Designing a nanobody against an Azospirillum DUF2442 protein

The target is a DUF2442 domain-containing protein from Azospirillum, or possibly one domain of it.

Target sequence: MRWHDAPPVILTVDGDRIASWPLRFCGIMHPEVRQTSTEPGYPPGFEVYSIETSYDGEHWLSLPDALLTEELYEALARIGVDAETGAQERERSERQPMRGGE

Starting nanobody, numbered straight along the chain: QVQLVESGGGLVQAGGSLRLSCAASGYTFGVQVMGWYRQAPGKERELVAGIYKYTGSTYYADSVKGRFTISRDNAKNTVYLQMNSLKPEDTAVYYCAAINFRGRVTIYWGQGTQVTVSS

Computed backbone of the complex, before any changes:
Amino acid sequence: MRWHDAPPVILTVDGDRIASWPLRFCGIMHPEVRQTSTEPGYPPGFEVYSIETSYDGEHWLSLPDALLTEELYEALARIGVDAETGAQERERSERQPMRGGE
Amino acid sequence: QVQLVESGGGLVQAGGSLRLSCAASGYTFGVQVMGWYRQAPGKERELVAGIYKYTGSTYYADSVKGRFTISRDNAKNTVYLQMNSLKPEDTAVYYCAAINFRGRVTIYWGQGTQVTVSS
Repeated sequence: MRWHDAPPVILTVDGDRIASWPLRFCGIMHPEVRQTSTEPGYPPGFEVYSIETSYDGEHWLSLPDALLTEELYEALARIGVDAETGAQERERSERQPMRGGE
Repeated sequence: QVQLVESGGGLVQAGGSLRLSCAASGYTFGVQVMGWYRQAPGKERELVAGIYKYTGSTYYADSVKGRFTISRDNAKNTVYLQMNSLKPEDTAVYYCAAINFRGRVTIYWGQGTQVTVSS
């Protein structure tokens, strides 16, 4: 299980950015599944397990419960899918006898 | 559990258009994709189009790219499939689906709506 960076949490007061905290998350990739004779396929998804922030840039703490919304989990899940899919495609390209870029 | 109700199917001439709607009620944590599958007689259900709930990223089967458009109205909790340039091979039962990725991947299905494209 690997950690992924996410866009930071930004606190804005009256349109001014007054604070910013980094975000990271981890979870499990569910890769794309192609249909079979017995099961339909589905596109990839990512199950987010943990979301952390840092107030000092060194120590990581769980995100406060008030910020753990379904919208956040789903946004991070998409980032997780994109990150895992991109890594898999780069690894596959590096193993091909043909050069990348085709 | 999520409940899905499709509408908008029917009979249309080749080259015509239809718009399918899927109203969702109830909600389950872990649903990330809503979309449309179709099943023609004697074939398995195939994913036609999907939309990621909060990012709006889309997926299309190659056979429908450029002709079908999936969209979502967050205020109505409704997903649409705009089907243009319809062909007889698009004839199928179209199922709305919600895909939950929490734990074991689970697909929730609507009852289906018939689309028939005549030549």

Every structure and binding outcome here is a computer prediction, not a measurement.

1. The first design changes Phe101 to Tyr in the binder's CDR3 loop. The phenylalanine rests against the target's His30, Tyr42, Pro44 and Gly45, and its backbone hydrogen-bonds to His30. How should binding compare with the starting design? It likely improves, and this design becomes the template for further mutations. Tyrosine keeps the bond to His30, trades contact with Tyr42 for Pro43, and adds a hydrogen bond to the Pro43 backbone. The gain probably comes from keeping a ring that fits while giving it a hydroxyl to bond with.

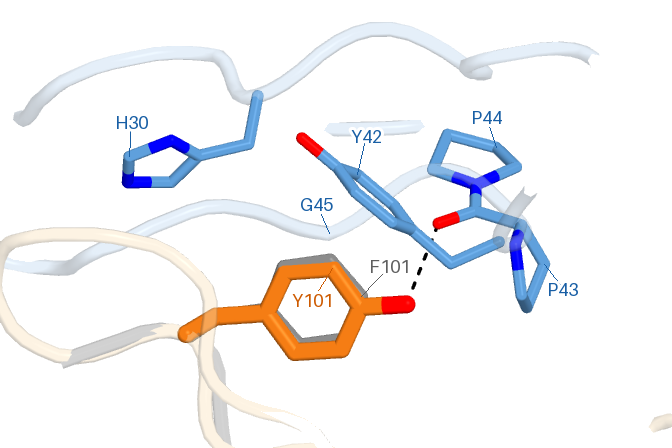
Phe101 to Tyr beside target His30 and Tyr42 through Gly45, with the old side chain in gray, the new one in orange and target residues in blue. These views use one predicted model apiece and draw its polar contacts as dashes; the text counts only contacts that most of the models share.

2. Nearby in CDR3, Ile99 lies against the target's Tyr42 and Pro43. Might changing Ile99 to Val be expected to weaken binding? No, it should be similar, and the template stays. The shorter valine still reaches Tyr42 but not Pro43, and the binder's Glu44 loses touch with target Ser37. Neither lost contact seems to count for much.

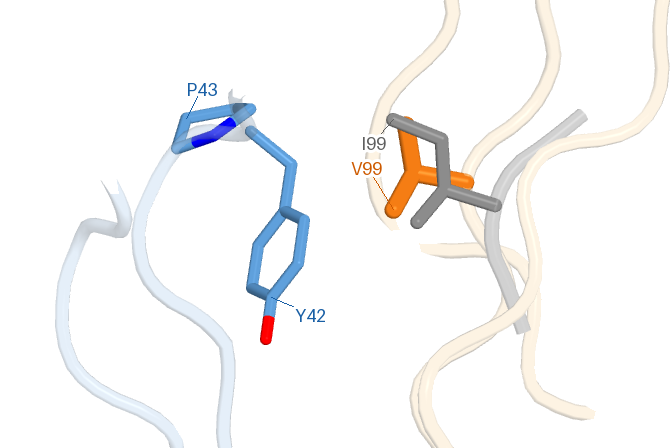
Ile99 to Val, with target Tyr42 and Pro43.

3. This design pairs two CDR3 mutations, Arg102 to Met and Val105 to Arg. In the template, Arg102 only grazes the target's Glu47, while Val105 sits against its His30 and Tyr42. Does the pair make the modelled complex less stable? Yes, much less, so both are dropped. The binder can no longer be placed reliably on the target. A long, charged arginine may be a poor substitute for a compact valine beside two rings, but either mutation could be responsible.

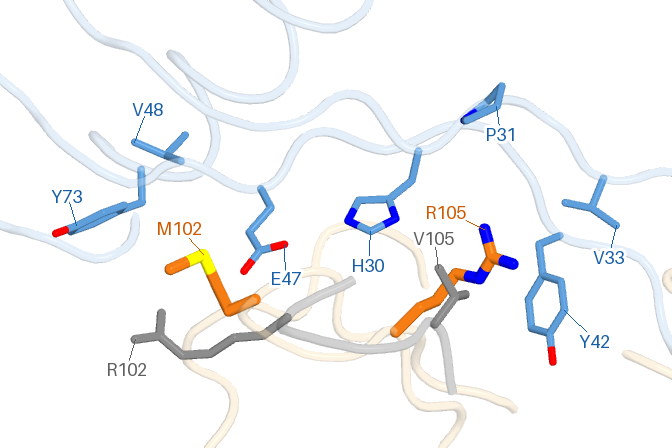
Arg102 to Met and Val105 to Arg, with target residues including His30, Tyr42 and Glu47.

4. In CDR2, Tyr52 hydrogen-bonds to the backbone of the target's Pro44. Would I regret ordering Tyr52 to Trp? Not really, since predicted binding is about the same, and the template is unchanged. Tryptophan gives up the hydrogen bond and leans on Arg78 and Val81 in a target helix. Its broader ring may recover in surface contact what it loses in bonding.

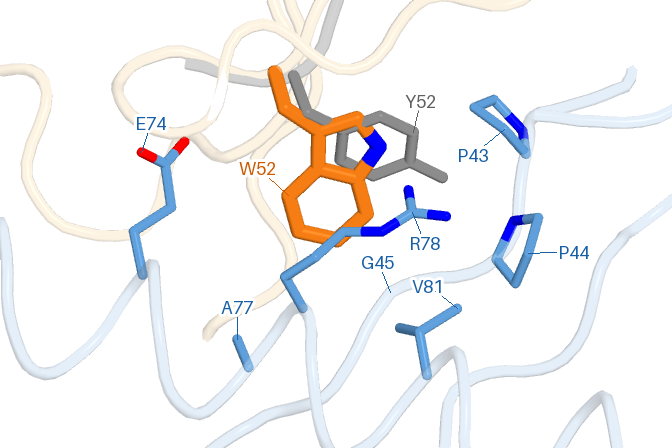
Tyr52 to Trp, with target residues including Pro44, Arg78 and Val81.

5. Ile107, in CDR3, just brushes the target loop at Pro40, Gly41 and Tyr42. Is Ile107 to Leu predicted to strengthen or weaken binding? Neither, so isoleucine stays. Leucine settles against target Tyr42, but exchanging two greasy side chains of equal size apparently matters little at this lightly engaged position.

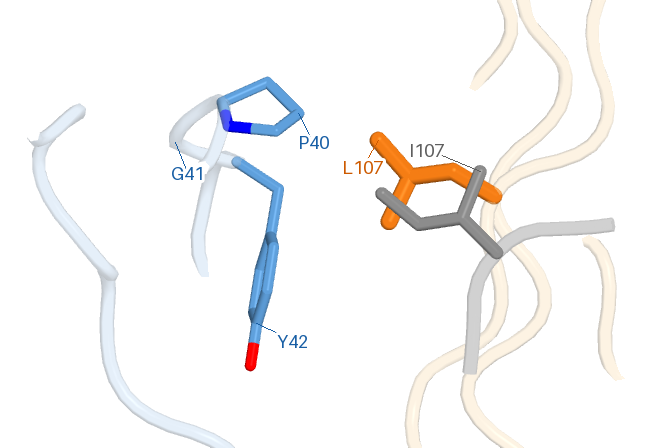
Ile107 to Leu, with target Pro40, Gly41 and Tyr42.

6. Back in CDR2, Thr55 touches the target's Arg78. What is the expected effect of Thr55 to Asp? Binding likely improves, and the mutation joins Tyr101 in the template. Aspartate keeps the contact and adds a salt bridge to Arg78. The binder's Tyr54 now meets that arginine too, and its Gln32 reaches target Ala77. Pairing the positive charge with a negative one plausibly draws this part of the binder closer to the helix.

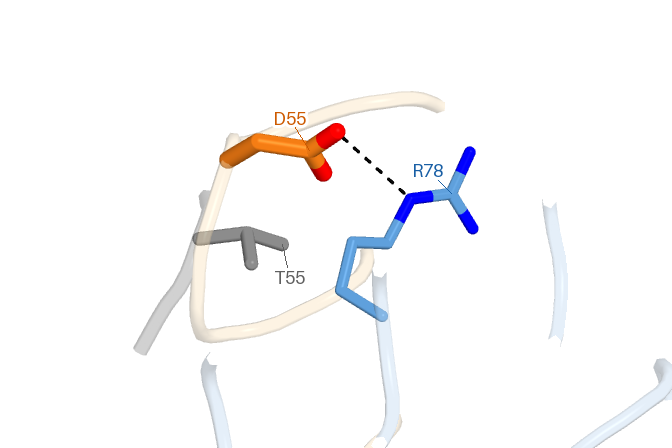
Thr55 to Asp, with target Arg78.

7. Two CDR2 neighbors change together, Tyr54 to Arg and Asp55 to Glu. Tyr54 lies along the target's Glu74, Ala75 and Arg78, and Asp55 holds the salt bridge to Arg78. Might this variant be expected to bind more poorly? No, binding should be comparable, and neither mutation is kept. Glutamate preserves the salt bridge, while Arg54 contacts target Glu71, Glu74 and Ala75. Position 55 seems to accept either acid, though the two mutations could be offsetting each other.

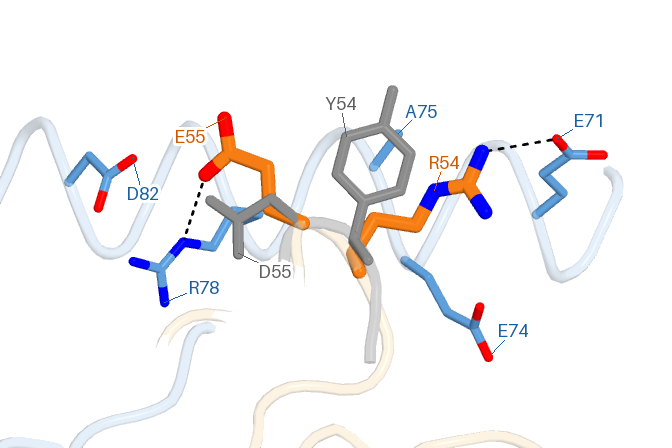
Tyr54 to Arg and Asp55 to Glu, with target residues including Glu71, Glu74, Ala75 and Arg78.

8. In the current template, the binder's Tyr52 both bonds to the target's Pro44 backbone and rests against its Arg78. Does Tyr52 to Asp destabilize the predicted complex? Yes, severely, and tyrosine is retained. No dependable binding arrangement emerges. An acid might look attractive near Arg78, but aspartate is probably too short to fill the space between the target's loop and helix as tyrosine or tryptophan does.

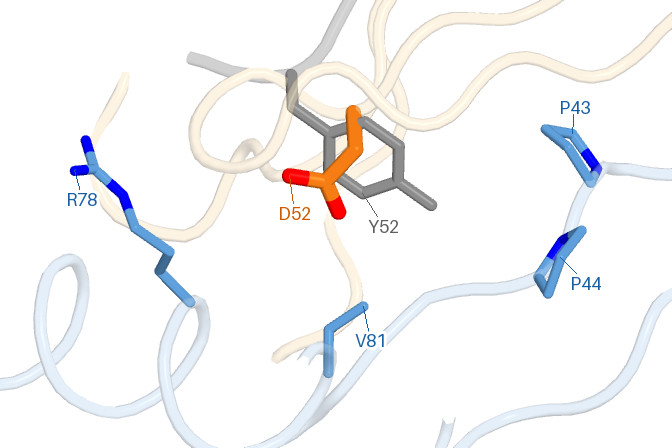
Tyr52 to Asp, with target Pro43, Pro44, Arg78 and Val81.

9. Gly103 in CDR3 makes a backbone hydrogen bond to Glu47, on a target strand. Is Gly103 to Glu an order I'd regret? Not really, as predicted binding hardly moves, and the template keeps its glycine. The bond survives the mutation. Because it uses the binder's main chain, the side chain may matter little, even when it shares the charge of Glu47.

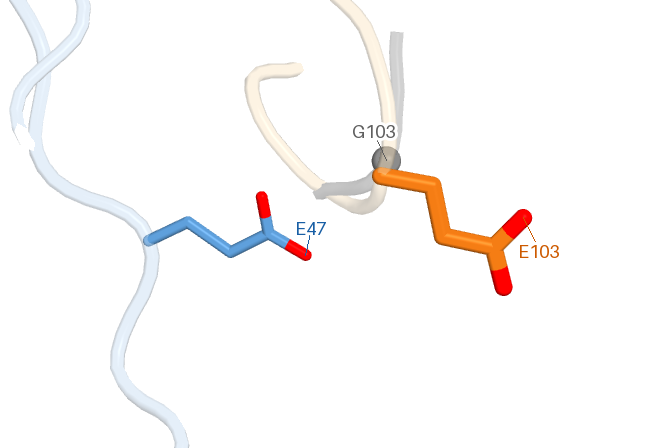
Gly103 to Glu, with target Glu47.

10. Ser57 in CDR2 hydrogen-bonds to the target's Arg78. Should Ser57 to Gly strengthen or weaken binding? Neither, according to the prediction, so serine remains. Glycine has no hydroxyl to offer and is left in only faint contact with Arg78. The bond looks dispensable, perhaps because the binder's Asp55 already engages that arginine.

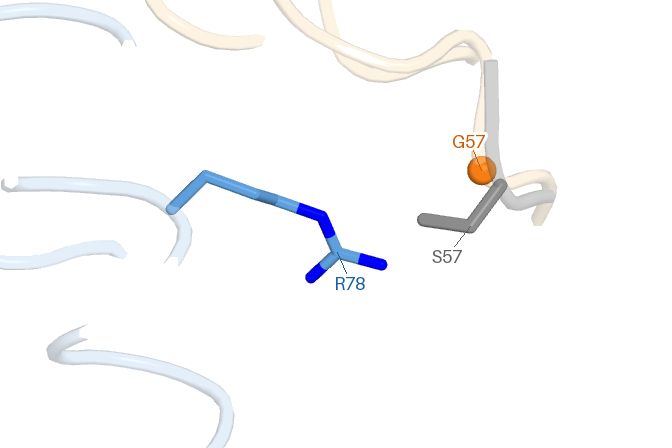
Ser57 to Gly, with target Arg78.

11. Tyr52 to Trp returns, now with Asp55 in the template and the tyrosine touching target Arg78 as well as bonding to the Pro44 backbone. How is it expected to fare in this setting? Binding is again likely comparable, and the template holds. Tryptophan loses the hydrogen bond but touches target Pro44, Arg78 and Val81. As before, a large side chain appears able to do without that bond.

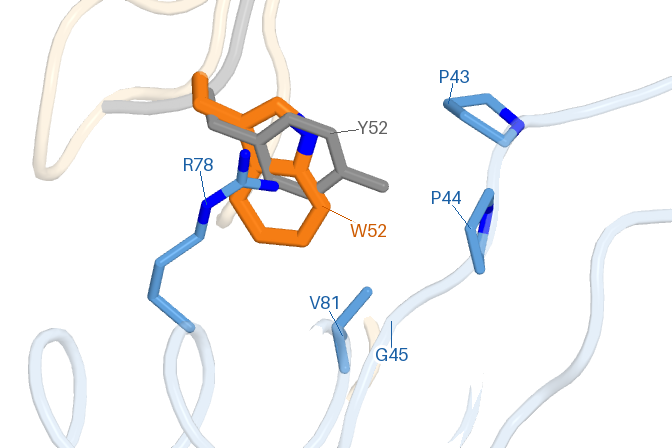
Tyr52 to Trp, with target residues including Pro44, Arg78 and Val81.

12. This design combines Phe29 to His in CDR1 with Ile107 to Thr in CDR3. Phe29 lies against the target's Glu70 and Tyr73, and Ile107 against its Pro40. Might the pair bind more poorly? Yes, poorer binding is expected, and it is set aside. His29 touches and hydrogen-bonds to Glu70 but loses Tyr73, while Thr107 has no consistent partner on the target. Both mutations give up a hydrophobic contact, which may explain the decline, although their effects cannot be separated.

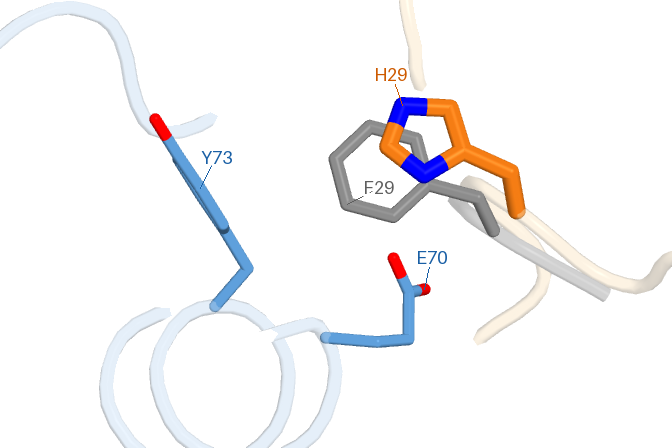
Phe29 to His, with target Glu70 and Tyr73.

13. Here the mutations are Gln32 to Arg in CDR1 and Tyr52 to Asn in CDR2. Gln32 bonds to the backbone of target Phe46 and touches Ala77, while Tyr52 spans target Pro44 and Arg78. Is the predicted association less stable? Yes, far less, and the template stands. The prediction cannot settle on where the binder sits. Asparagine is short like the aspartate tried at 52, which makes it a suspect, but arginine at 32 could also disturb the fit.

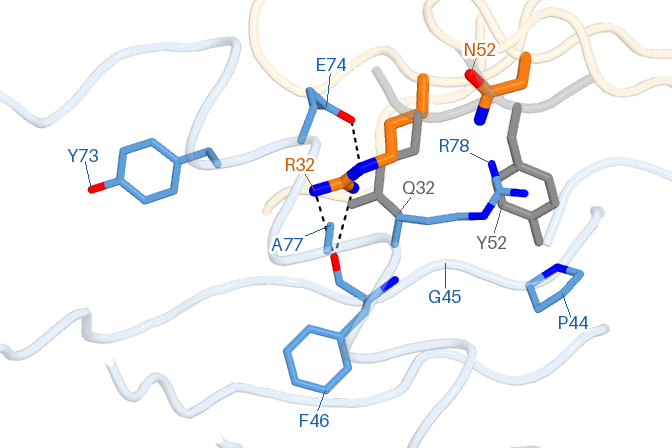
Gln32 to Arg and Tyr52 to Asn, with target residues including Pro44, Phe46, Ala77 and Arg78.

14. Within CDR2, this design changes Tyr52 to Arg and Ser57 to Thr. Both old residues contact the target's Arg78, the serine through a hydrogen bond, and the tyrosine also bonds to the Pro44 backbone. Would I regret ordering this pair? No, predicted binding improves, and both mutations enter the template. Arg52 keeps the Pro44 bond and the Arg78 contact, Thr57 only skims Arg78, and the binder's Tyr59 gains a contact with target Pro43. Arginine's length may let it stand in for tyrosine, with Asp55 perhaps easing the repulsion between the two arginines. The contacts do not fully explain the gain, and neither mutation can be credited alone.

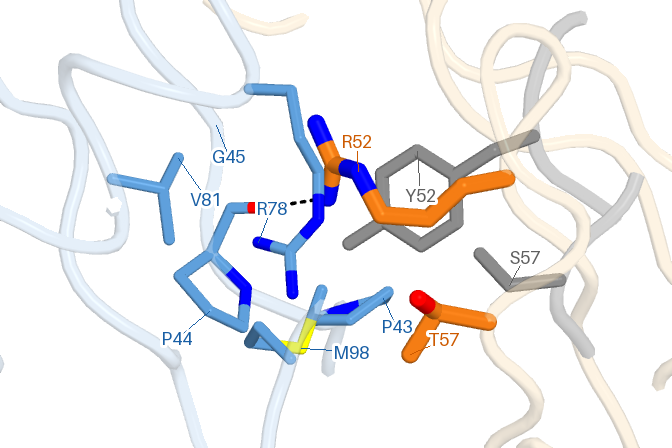
Tyr52 to Arg and Ser57 to Thr, with target residues including Pro43, Pro44 and Arg78.

15. The binder's Asp55 still touches target Arg78 and forms a salt bridge with it. Is Asp55 to Leu predicted to strengthen or weaken binding? It is predicted to weaken it greatly, so aspartate stays. Leucine touches target Ala75 and Arg78 but cannot pair with a charge. Elsewhere, the binder's Tyr54 loses target Ala75, its Glu44 loses a backbone bond to target Gln35, and its Arg52 no longer brings its charge close to Arg78. The acid may be especially valuable with an arginine at 52.

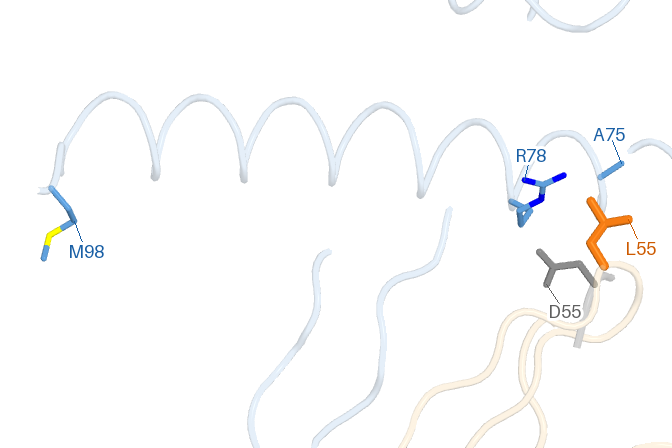
Asp55 to Leu, with target Ala75, Arg78 and Met98.

16. Tyr101 in CDR3 nestles against the target's His30, Pro43, Pro44 and Gly45, with hydrogen bonds to His30 and the Pro43 backbone. What should Tyr101 to Trp do to binding? It likely impairs it badly, and the template is unchanged. Tryptophan touches the same residues but makes neither hydrogen bond, and the binder's Ile107 comes away from target Pro40. The bulkier ring may push CDR3 out of position, as even phenylalanine held the bond to His30.

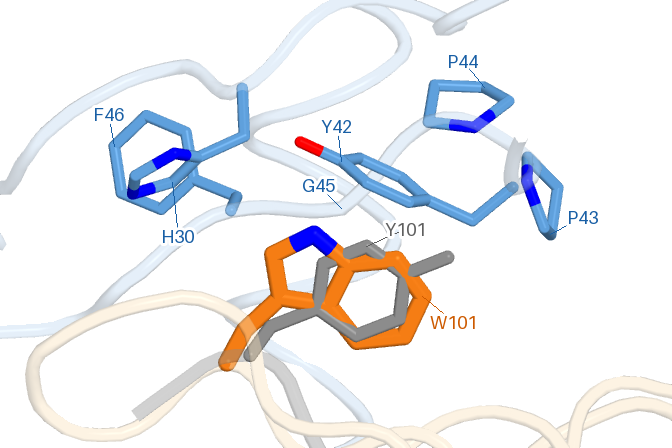
Tyr101 to Trp, with target residues including His30, Pro43, Pro44 and Gly45.

17. Another design changes Tyr101 to Asn, replacing the same CDR3 residue that bonds to target His30 and Pro43 and covers Pro44 and Gly45. Might it be expected to bind more poorly? Yes, much more poorly, so tyrosine stays. The model finds no convincing placement for the binder. Asparagine can form hydrogen bonds, but it probably lacks both the reach and the flat surface this site needs.

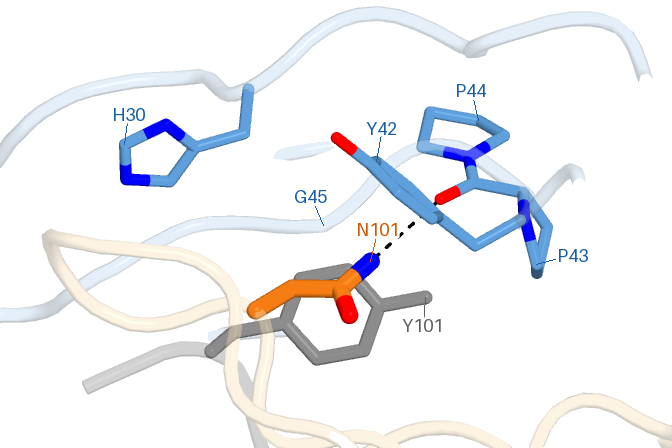
Tyr101 to Asn, with target His30 and Tyr42 through Gly45.

The best design overall is design 14, which carries Tyr52 to Arg, Thr55 to Asp, Ser57 to Thr and Phe101 to Tyr. It is predicted to bind far better than the starting nanobody, although confidence in its modelled interface is only moderate.

Final sequence: QVQLVESGGGLVQAGGSLRLSCAASGYTFGVQVMGWYRQAPGKERELVAGIRKYDGTTYYADSVKGRFTISRDNAKNTVYLQMNSLKPEDTAVYYCAAINYRGRVTIYWGQGTQVTVSS

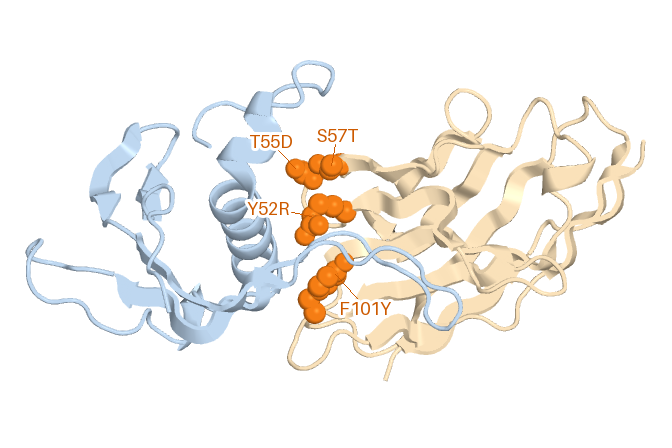
The whole final complex, with the target in pale blue, the binder in pale orange and the side chains that differ from the start as orange spheres.

So what does this target want from a binder? At its His30 and its loop from Pro40 to Pro44, the predictions favor tyrosine at binder position 101, a ring of the right size with a hydroxyl for the Pro43 backbone. Phenylalanine does less well, and tryptophan and asparagine do far worse. Hydrophobic binder residues at 99, 105 and 107 cover the surrounding surface, helped by the framework's Tyr37, Leu47 and Trp109. Conservative swaps at 99 and 107 make little difference.

At the target's helix, the predictions favor an acid at binder position 55 to pair with Arg78, and a long or large side chain at 52 to reach across to Pro44. Arginine at 52 with threonine at 57 is the best combination tried. The binder's Phe29 meets target Glu70 and Tyr73, its Gln32 bonds to the Phe46 backbone, and its Lys53 forms salt bridges with Glu70 and Glu74, though none of these was mutated alone. Positions 57 and 103 look more forgiving.

The predictions argue against a short side chain at 52, leucine in place of the acid at 55, and a ring that is enlarged or missing at 101. They also suggest caution in making the hydrophobic residues at 29, 105 and 107 polar or charged, though that evidence comes only from paired mutations.